# Fitting an antibody to a DUF4160 protein

The target, a DUF4160 domain-containing protein from Rhodobacterales, poses a problem of mixed chemistry. The site combines a helix bearing both hydrophobic and charged side chains with loops that expose prolines, further charges and backbone groups. A binder must cover the nonpolar patches while compensating the polar groups for any water it displaces.

Target sequence: MPVLVRLQYCVIAMYSNDHNPPHFHILGFDGREAEMRLANLEVAKGNVDRRAIKEAVAWAEPRLDKLKETWNDLQS

Starting antibody Fv: VH: EVQLVESGGGLVQPGGSLRLSCAASGFTDDLHAIHWVRQAPGKGLEWVAYIIEFTDRKSYADSVKGRFTISADTSKNTAYLQMNSLRAEDTAVYYCARRSDGDSMAFAYWGQGTLVTVSS VL: DIQMTQSPSSLSASVGDRVTITCRASQSIGNELAWYQQKPGKAPKLLIYSASSLQSGVPSRFSGSRSGTDFTLTISSLQPEDFATYYCQQDYDEPWTFGQGTKVEIK

Modelled complex:
Amino acid sequence: MPVLVRLQYCVIAMYSNDHNPPHFHILGFDGREAEMRLANLEVAKGNVDRRAIKEAVAWAEPRLDKLKETWNDLQS
Amino acid sequence: EVQLVESGGGLVQPGGSLRLSCAASGFTDDLHAIHWVRQAPGKGLEWVAYIIEFTDRKSYADSVKGRFTISADTSKNTAYLQMNSLRAEDTAVYYCARRSDGDSMAFAYWGQGTLVTVSS
Amino acid sequence: DIQMTQSPSSLSASVGDRVTITCRASQSIGNELAWYQQKPGKAPKLLIYSASSLQSGVPSRFSGSRSGTDFTLTISSLQPEDFATYYCQQDYDEPWTFGQGTKVEIK
Repeated sequence: MPVLVRLQYCVIAMYSNDHNPPHFHILGFDGREAEMRLANLEVAKGNVDRRAIKEAVAWAEPRLDKLKETWNDLQS
Repeated sequence: EVQLVESGGGLVQPGGSLRLSCAASGFTDDLHAIHWVRQAPGKGLEWVAYIIEFTDRKSYADSVKGRFTISADTSKNTAYLQMNSLRAEDTAVYYCARRSDGDSMAFAYWGQGTLVTVSS
Repeated sequence: DIQMTQSPSSLSASVGDRVTITCRASQSIGNELAWYQQKPGKAPKLLIYSASSLQSGVPSRFSGSRSGTDFTLTISSLQPEDFATYYCQQDYDEPWTFGQGTKVEIK
């Protein structure tokens, strides 16, 4: 399943056979989305509510090593 | 058009301090990292630090940790590099740099550089 | 840290020559490699991103390729304006490390 978690302002998803660089998607409930780079949690492209960006970073930071493993598993 | 302009370089004695500025203009925001990259005279490029202002994420190269502090001011579209306890080996041209938008994660935007000379 | 080993350190070539510069990463970095050109007194200029993608405005004589952890910058027909130093950089993970550079001198 591509959904990793449902948060207050967004859904976080990661897909198999996605493009580089390693990233996850921030899916806003208003239909906007952004991509966040795993290397340093920088928004690579797209646009979402800024609260969703803060929430995604806070959720991802303590899990970053596992997220990088998940990315590698999904692309193999 | 994105433009980056460094300032604040100069001559300083060992142990001294300088503050560099990187003023961004054109399309830019506080969600993208601003990086500092330096080049000692006749040498290669060395990444120094970055900041993402909105999320307050920052990191430093080991060679400058504890001596350099990066910060940013959204209202001025400016990043700063506070350099303390300067050493002769910190002598370099200091560039600020930013990634392009979209799929490229490489440094597409560079300033002209500002020279820091640390000498007695 | 990911080490980038670039070779050669320098080379001399004539206008029209095919020039090849290589860069090896100390671990897998996927396609997360960029090539830069730097002329004396100027900031680096991005040539190639994602190992093989040509940056907008860069002449098509420049190309990049990857084989595993080995990366190659090729200039198919060297021009006088290509006299410069070239750097690879991994953009996979911090610290974002550069190769030591390759100085291309025109005979």

All structures and binding outcomes here are predictions, with no experimental measurements behind them.

Binder residues are marked HC (heavy chain) or LC (light chain), and unmarked residues belong to the target. Numbering is sequential along each chain. Each round starts from the best design so far and is compared with it, and mutations carry forward only where stated.

## Round 1: HC F54L and LC Y92W

HC F54 rests against R50, I53 and K54 on the target helix, while LC Y92 only grazes P22 and A39. The double variant is predicted to bind the target better, and both mutations carry forward.

HC L54 keeps the same helix partners, and LC W92 lies across N20, P21 and P22. A broad indole plausibly suits these proline rings, though neither mutation can be credited alone.

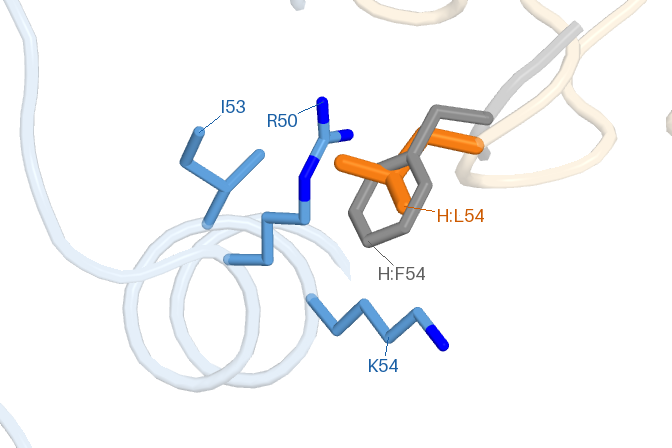
HC F54L beside R50, I53 and K54, with the old side chain gray, the new one orange and target residues blue. Throughout, dashed lines are the polar contacts of just the one model drawn; the discussion ignores those that don't recur across predictions.

## Round 2: HC L54F and LC G30S/W92Y

HC L54 sits on the helix, LC W92 covers N20 through P22, and LC G30 has no lasting contact. For these mutations, the model expects binding to fall.

LC S30 hydrogen-bonds to N20 and HC F54 meets the same helix residues, but LC Y92 covers only P22. The added hydrogen bond apparently cannot offset undoing round 1.

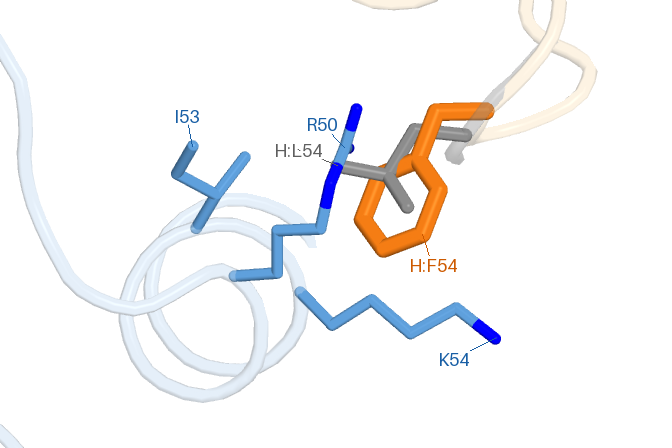
HC L54F beside R50, I53 and K54.

## Round 3: HC Y50W/R99Y/D103S

HC Y50 leans on N40. HC R99 forms a salt bridge with E42, close to the similarly charged R37, and HC D103 pairs with K45. The modelled effect on binding is a probable impairment.

HC W50 stays on N40, HC Y99 hydrogen-bonds to E42 and the V43 backbone, and HC S103 disengages. Losing the charge pairs may be responsible, although the bulkier tryptophan could contribute.

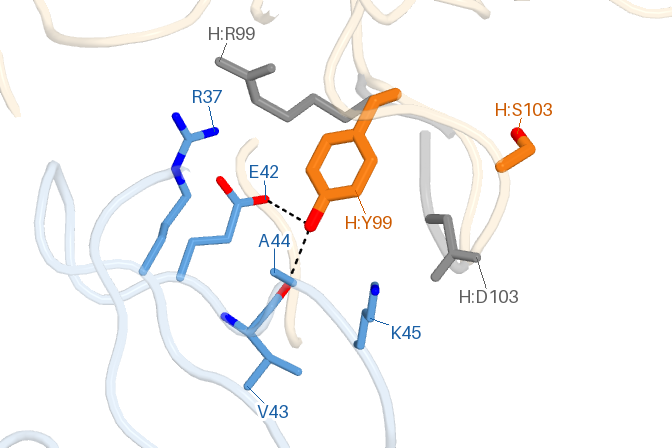
HC R99Y/D103S with R37, E42, V43 and K45.

## Round 4: HC T55W

HC T55 lies against K54 and V57 on the helix. With tryptophan here, predicted binding moves downward.

HC W55 reaches M36, I53 and V57, while nearby HC R57 shifts its packing from E61 to N40. The large ring may crowd a region that threonine already fits, so extra hydrophobic surface need not help.

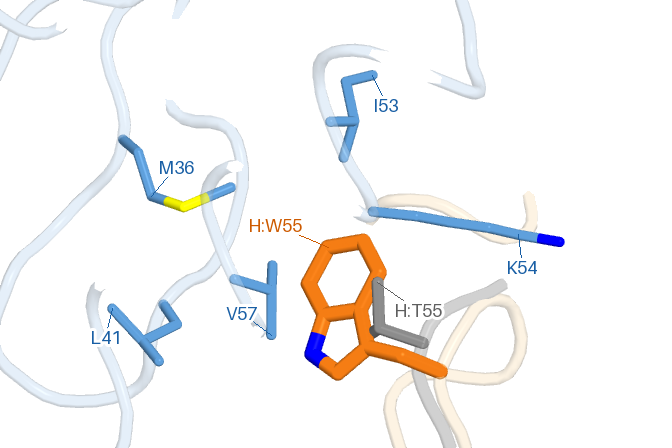
HC T55W among M36, I53, K54 and V57.

## Round 5: HC H32D

HC H32 only brushes E42 and V43. The aspartate variant is predicted to bind better and becomes the best design so far.

HC D32 puts a negative charge near E42, which would ordinarily be unfavorable. Elsewhere, HC R99 loses its close approach to R37, and HC D103 loses its salt bridge to K45. Relief of the arginine repulsion may help, but these contacts do not clearly explain the gain.

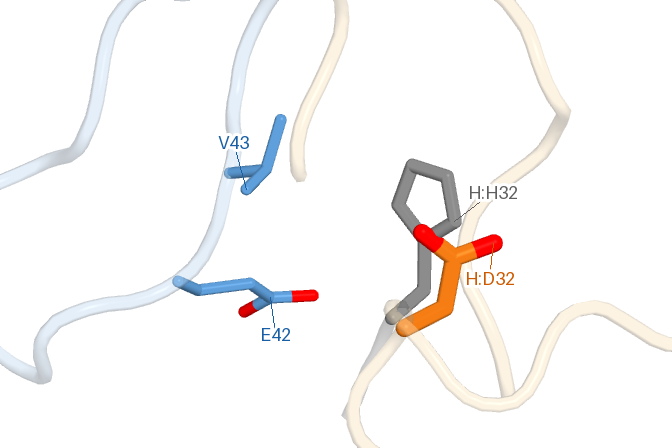
HC H32D beside E42 and V43.

## Round 6: LC D91H

LC D91 hydrogen-bonds to R37 through its own backbone. For LC D91H, the model expects binding to hold.

The bond survives, and LC E32 gains a salt bridge with R37. A main-chain contact needs no particular side chain, which probably explains the tolerance.

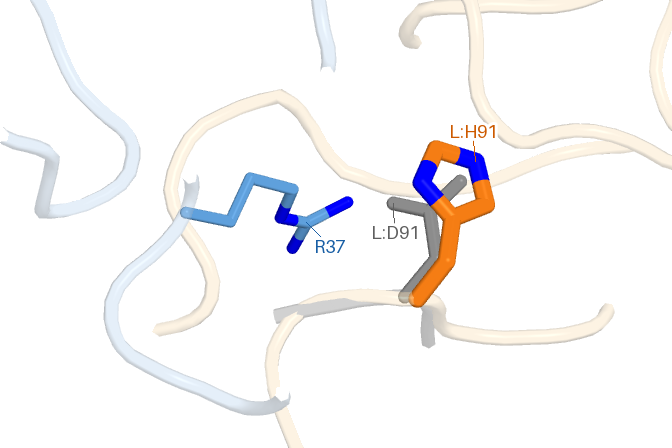
LC D91H beside R37.

## Round 7: HC L31E

HC L31 makes a hydrophobic contact with I53. The computed effect of glutamate on binding is probably a wash.

HC E31 also rests on I53. Its methylene groups may stand in for part of the leucine.

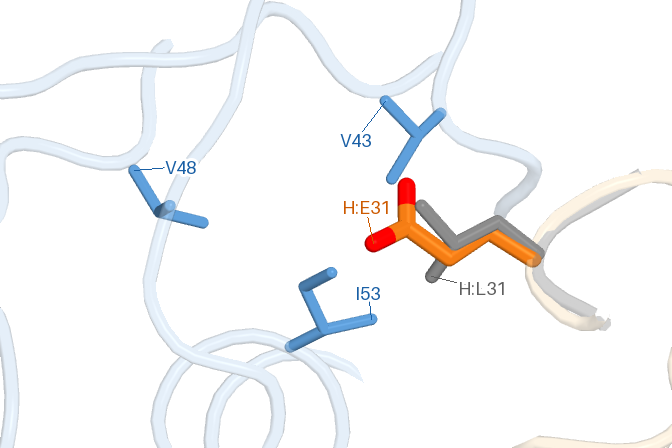
HC L31E with V43, V48 and I53.

## Round 8: HC K58T and LC G30S/D91H

Neither HC K58 nor LC G30 consistently touches the target, while the LC D91 backbone bonds to R37. Predicted binding moves in neither direction.

HC T58 remains out of contact, LC S30 touches N20, and LC H91 keeps the backbone bond as LC E32 again pairs with R37. These added contacts seem to bring little net benefit.

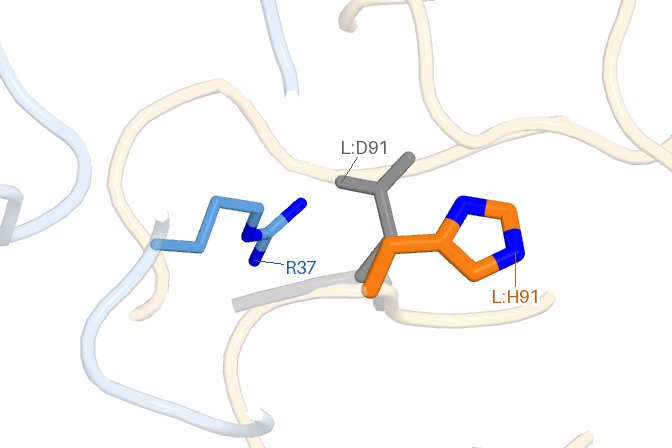
LC D91H next to R37.

## Round 9: HC D103L and LC W96A

HC D103 lies against K45, and LC W96 against N40. This variant is predicted to bind the target far worse.

HC L103 still touches K45, but LC A96 no longer reaches the target, and LC W92 loses its contact with P21 and a backbone bond to R37. Removing the indole may leave a cavity that unsettles the light-chain loop, though this round cannot separate the mutations.

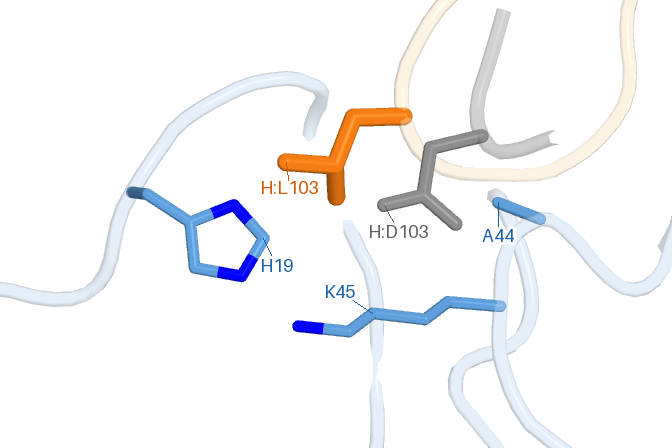
HC D103L with H19, A44 and K45.

## Round 10: HC L31R/E53P and LC D91H

HC L31 touches I53, HC E53 has no stable target partner, and LC D91 offers its backbone to R37. Here the model expects binding to rise, and all three mutations carry forward.

HC R31 retains I53 and hydrogen-bonds to N47 and the G46 backbone. LC H91 keeps its backbone bond, and LC E32 pairs with R37. HC P53 stays out of contact but may stiffen the loop facing the helix. LC D91H was neutral alone, which suggests that the gain needs a heavy-chain change or the combination.

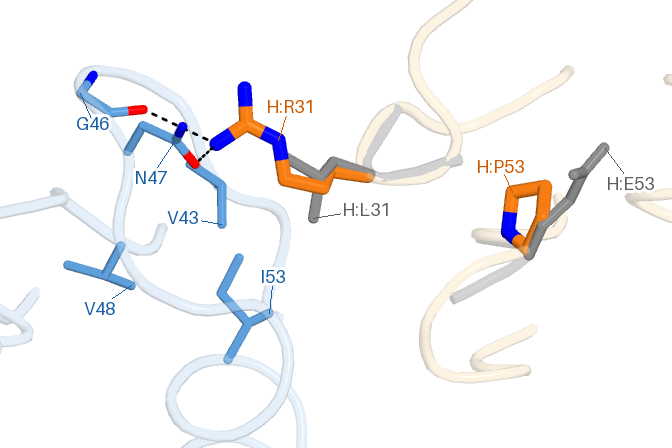
HC L31R/E53P with G46, N47 and I53.

## Round 11: LC E32V/D93Q/E94D

LC E32 touches P21 and forms a salt bridge with R37. LC D93 skims A39 and K68, and LC E94 skims A39 and N40. The prediction for binding is a probable impairment.

LC V32 keeps P21 but cannot pair with R37, LC Q93 only grazes A39, and LC D94 loses touch. The missing salt bridge is one candidate cause, but its appearance brought no gain in rounds 6 and 8, so the other mutations may matter too.

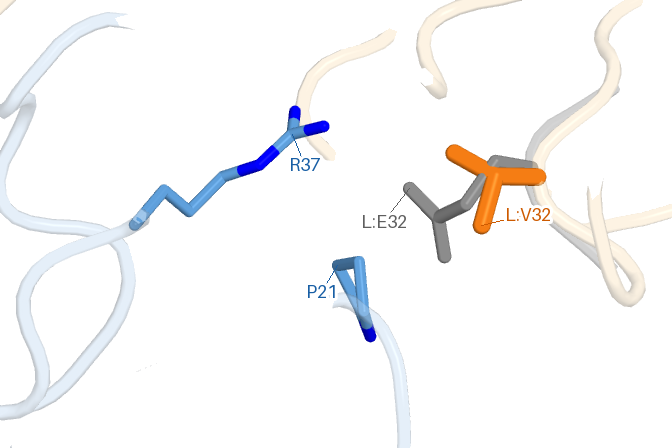
LC E32V with P21 and R37.

## Round 12: HC D103L

HC D103 rests against K45 without a salt bridge. With leucine here, predicted binding stays about level.

HC L103 keeps that contact, so the charge seems dispensable in this design. This points to LC W96A as the likely source of the large drop in round 9, although the background has since changed.

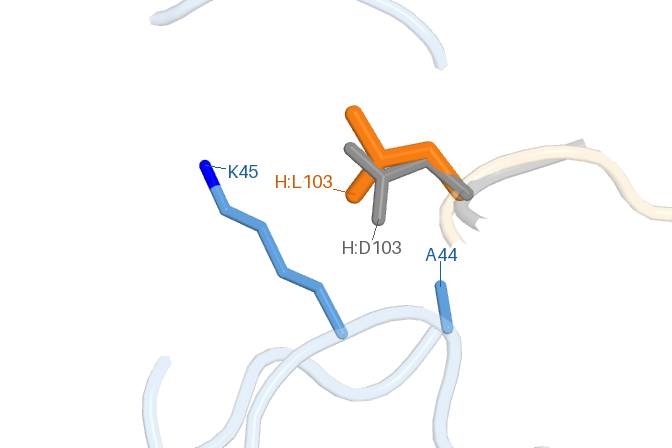
HC D103L beside A44 and K45.

## Round 13: HC A33V and LC E94K

The HC A33 backbone hydrogen-bonds to E42, while LC E94 lightly touches A39 and N40. The variant is predicted to bind worse.

HC V33 presses on E42 without that bond, and HC R31 shifts from the G46 backbone to that of V48, near the positive R50. LC K94 remains peripheral. Branched valine may be too bulky here, though the light-chain charge reversal could also contribute.

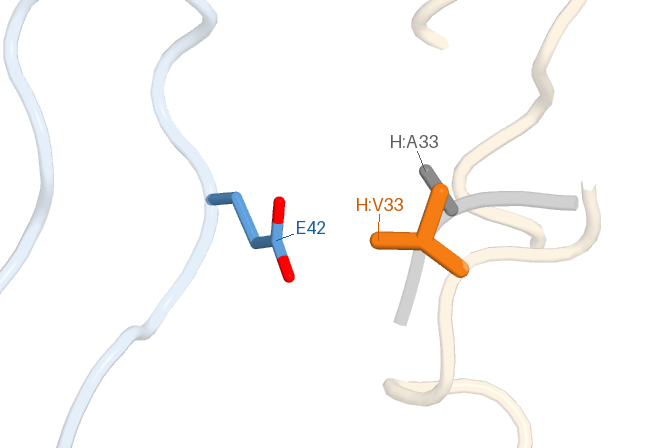
HC A33V beside E42.

## Round 14: HC R31S

HC R31 hydrogen-bonds to N47 and the G46 backbone and lies against I53. For HC R31S, the model expects binding to hold.

HC S31 gives up those bonds and only brushes E42 and I53. The arginine's bonds may barely repay the cost of shedding water and immobilizing a long side chain. This makes HC E53P a candidate for the round 10 gain, without isolating it.

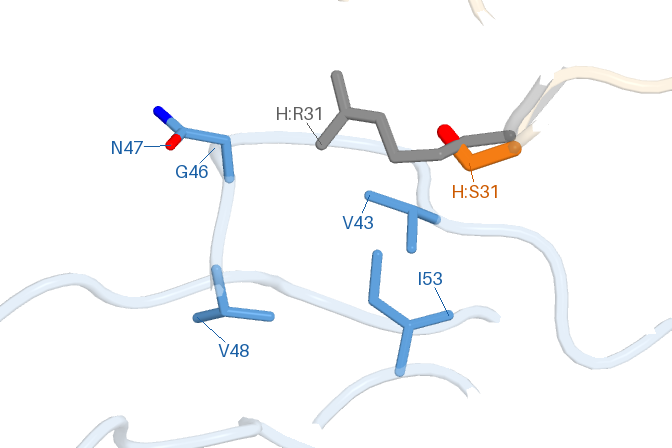
HC R31S with G46, N47 and I53.

## Round 15: HC D30I/R99N/D103N

HC D30 forms a salt bridge with R50, HC R99 now hydrogen-bonds to the backbone of V43 and A44, and HC D103 touches K45. The model indicates a probable impairment of binding.

HC I30 touches R50 without pairing charges, HC N99 scarcely reaches E42, and HC N103 disengages. Since HC position 103 tolerates leucine, the other losses seem likelier causes, though leucine did preserve the K45 contact.

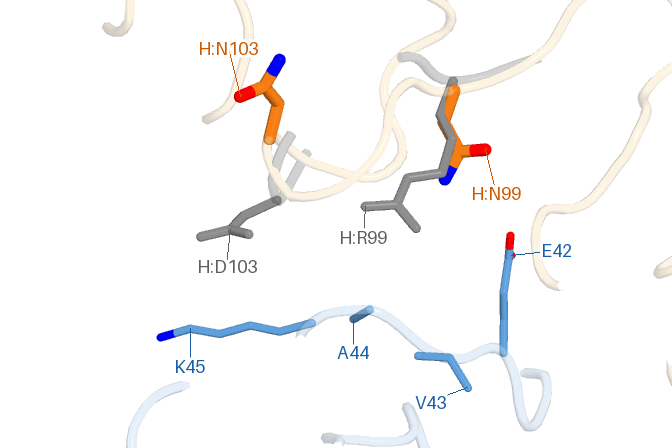
HC R99N/D103N with E42, V43, A44 and K45.

## Round 16: HC D32G/R57L

HC D32 sits near E42. HC R57 lies along N40 and L41, bonds to the N40 backbone and pairs with E61. Predicted binding shows no clear move either way.

HC G32 only grazes E42, HC L57 settles on L41 and V57, and HC R99 regains its E42 salt bridge. Hydrophobic contact and reduced repulsion may balance the lost polar bonds. Round 5 may therefore owe more to removing histidine than to adding aspartate.

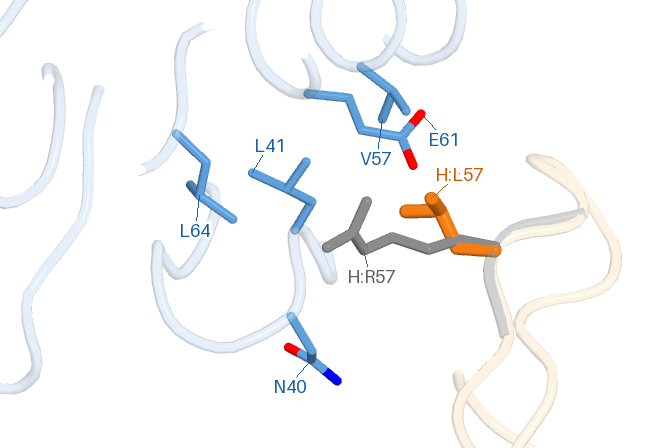
HC R57L with N40, L41, V57 and E61.

## Round 17: LC H91E

LC H91 bonds to R37 through its backbone. The modelled effect of glutamate on binding is a probable wash.

That bond persists, while LC E32 loses its salt bridge with R37. Aspartate, histidine and glutamate perform alike at LC position 91, consistent with a main-chain role and a modest contribution from the neighboring bridge.

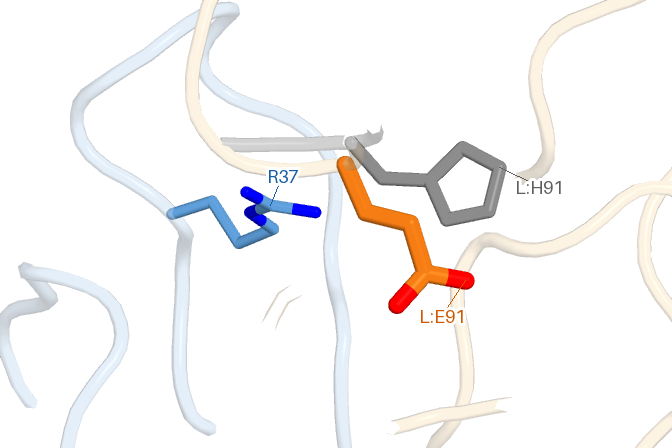
LC H91E beside R37.

## The best design and what the target wants

The best design overall comes from round 10 and carries HC L31R/H32D/E53P/F54L and LC D91H/Y92W. It is predicted to bind far better than the start, and its interface is modelled with confidence.

Final sequence: VH: EVQLVESGGGLVQPGGSLRLSCAASGFTDDRDAIHWVRQAPGKGLEWVAYIIPLTDRKSYADSVKGRFTISADTSKNTAYLQMNSLRAEDTAVYYCARRSDGDSMAFAYWGQGTLVTVSS VL: DIQMTQSPSSLSASVGDRVTITCRASQSIGNELAWYQQKPGKAPKLLIYSASSLQSGVPSRFSGSRSGTDFTLTISSLQPEDFATYYCQQHWDEPWTFGQGTKVEIK

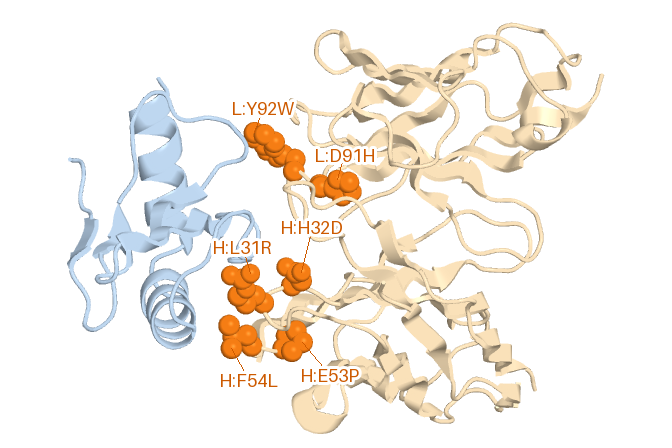
The final complex, with the target pale blue, the binder pale orange and side chains that differ from the start as orange spheres.

On the light chain, the predictions favor broad aromatic side chains: LC W92 over N20, P21 and P22, and LC W96 against N40, which HC Y50 also touches. Along the helix they favor moderate size, with HC L54 and HC T55 covering the stretch from R50 to V57.

For the polar groups, they favor an acidic HC D30 opposite R50, a small HC A33 whose backbone can reach E42, and a long hydrogen-bond donor, HC R99, beside E42 through A44. Apart from HC T55, all these preferences rest on grouped mutations and remain inferences. At HC position 32, aspartate is favored over histidine, and glycine is tolerated alongside HC R57L.

HC position 31 and LC position 91 accept varied side chains, and HC position 103 accepts leucine, so a visible contact is not always a requirement. The predictions argue against tryptophan at HC position 55 and, more tentatively, against enlarging HC A33 or stripping several charged contacts together. The largest predicted loss accompanies cutting LC W96 down to alanine.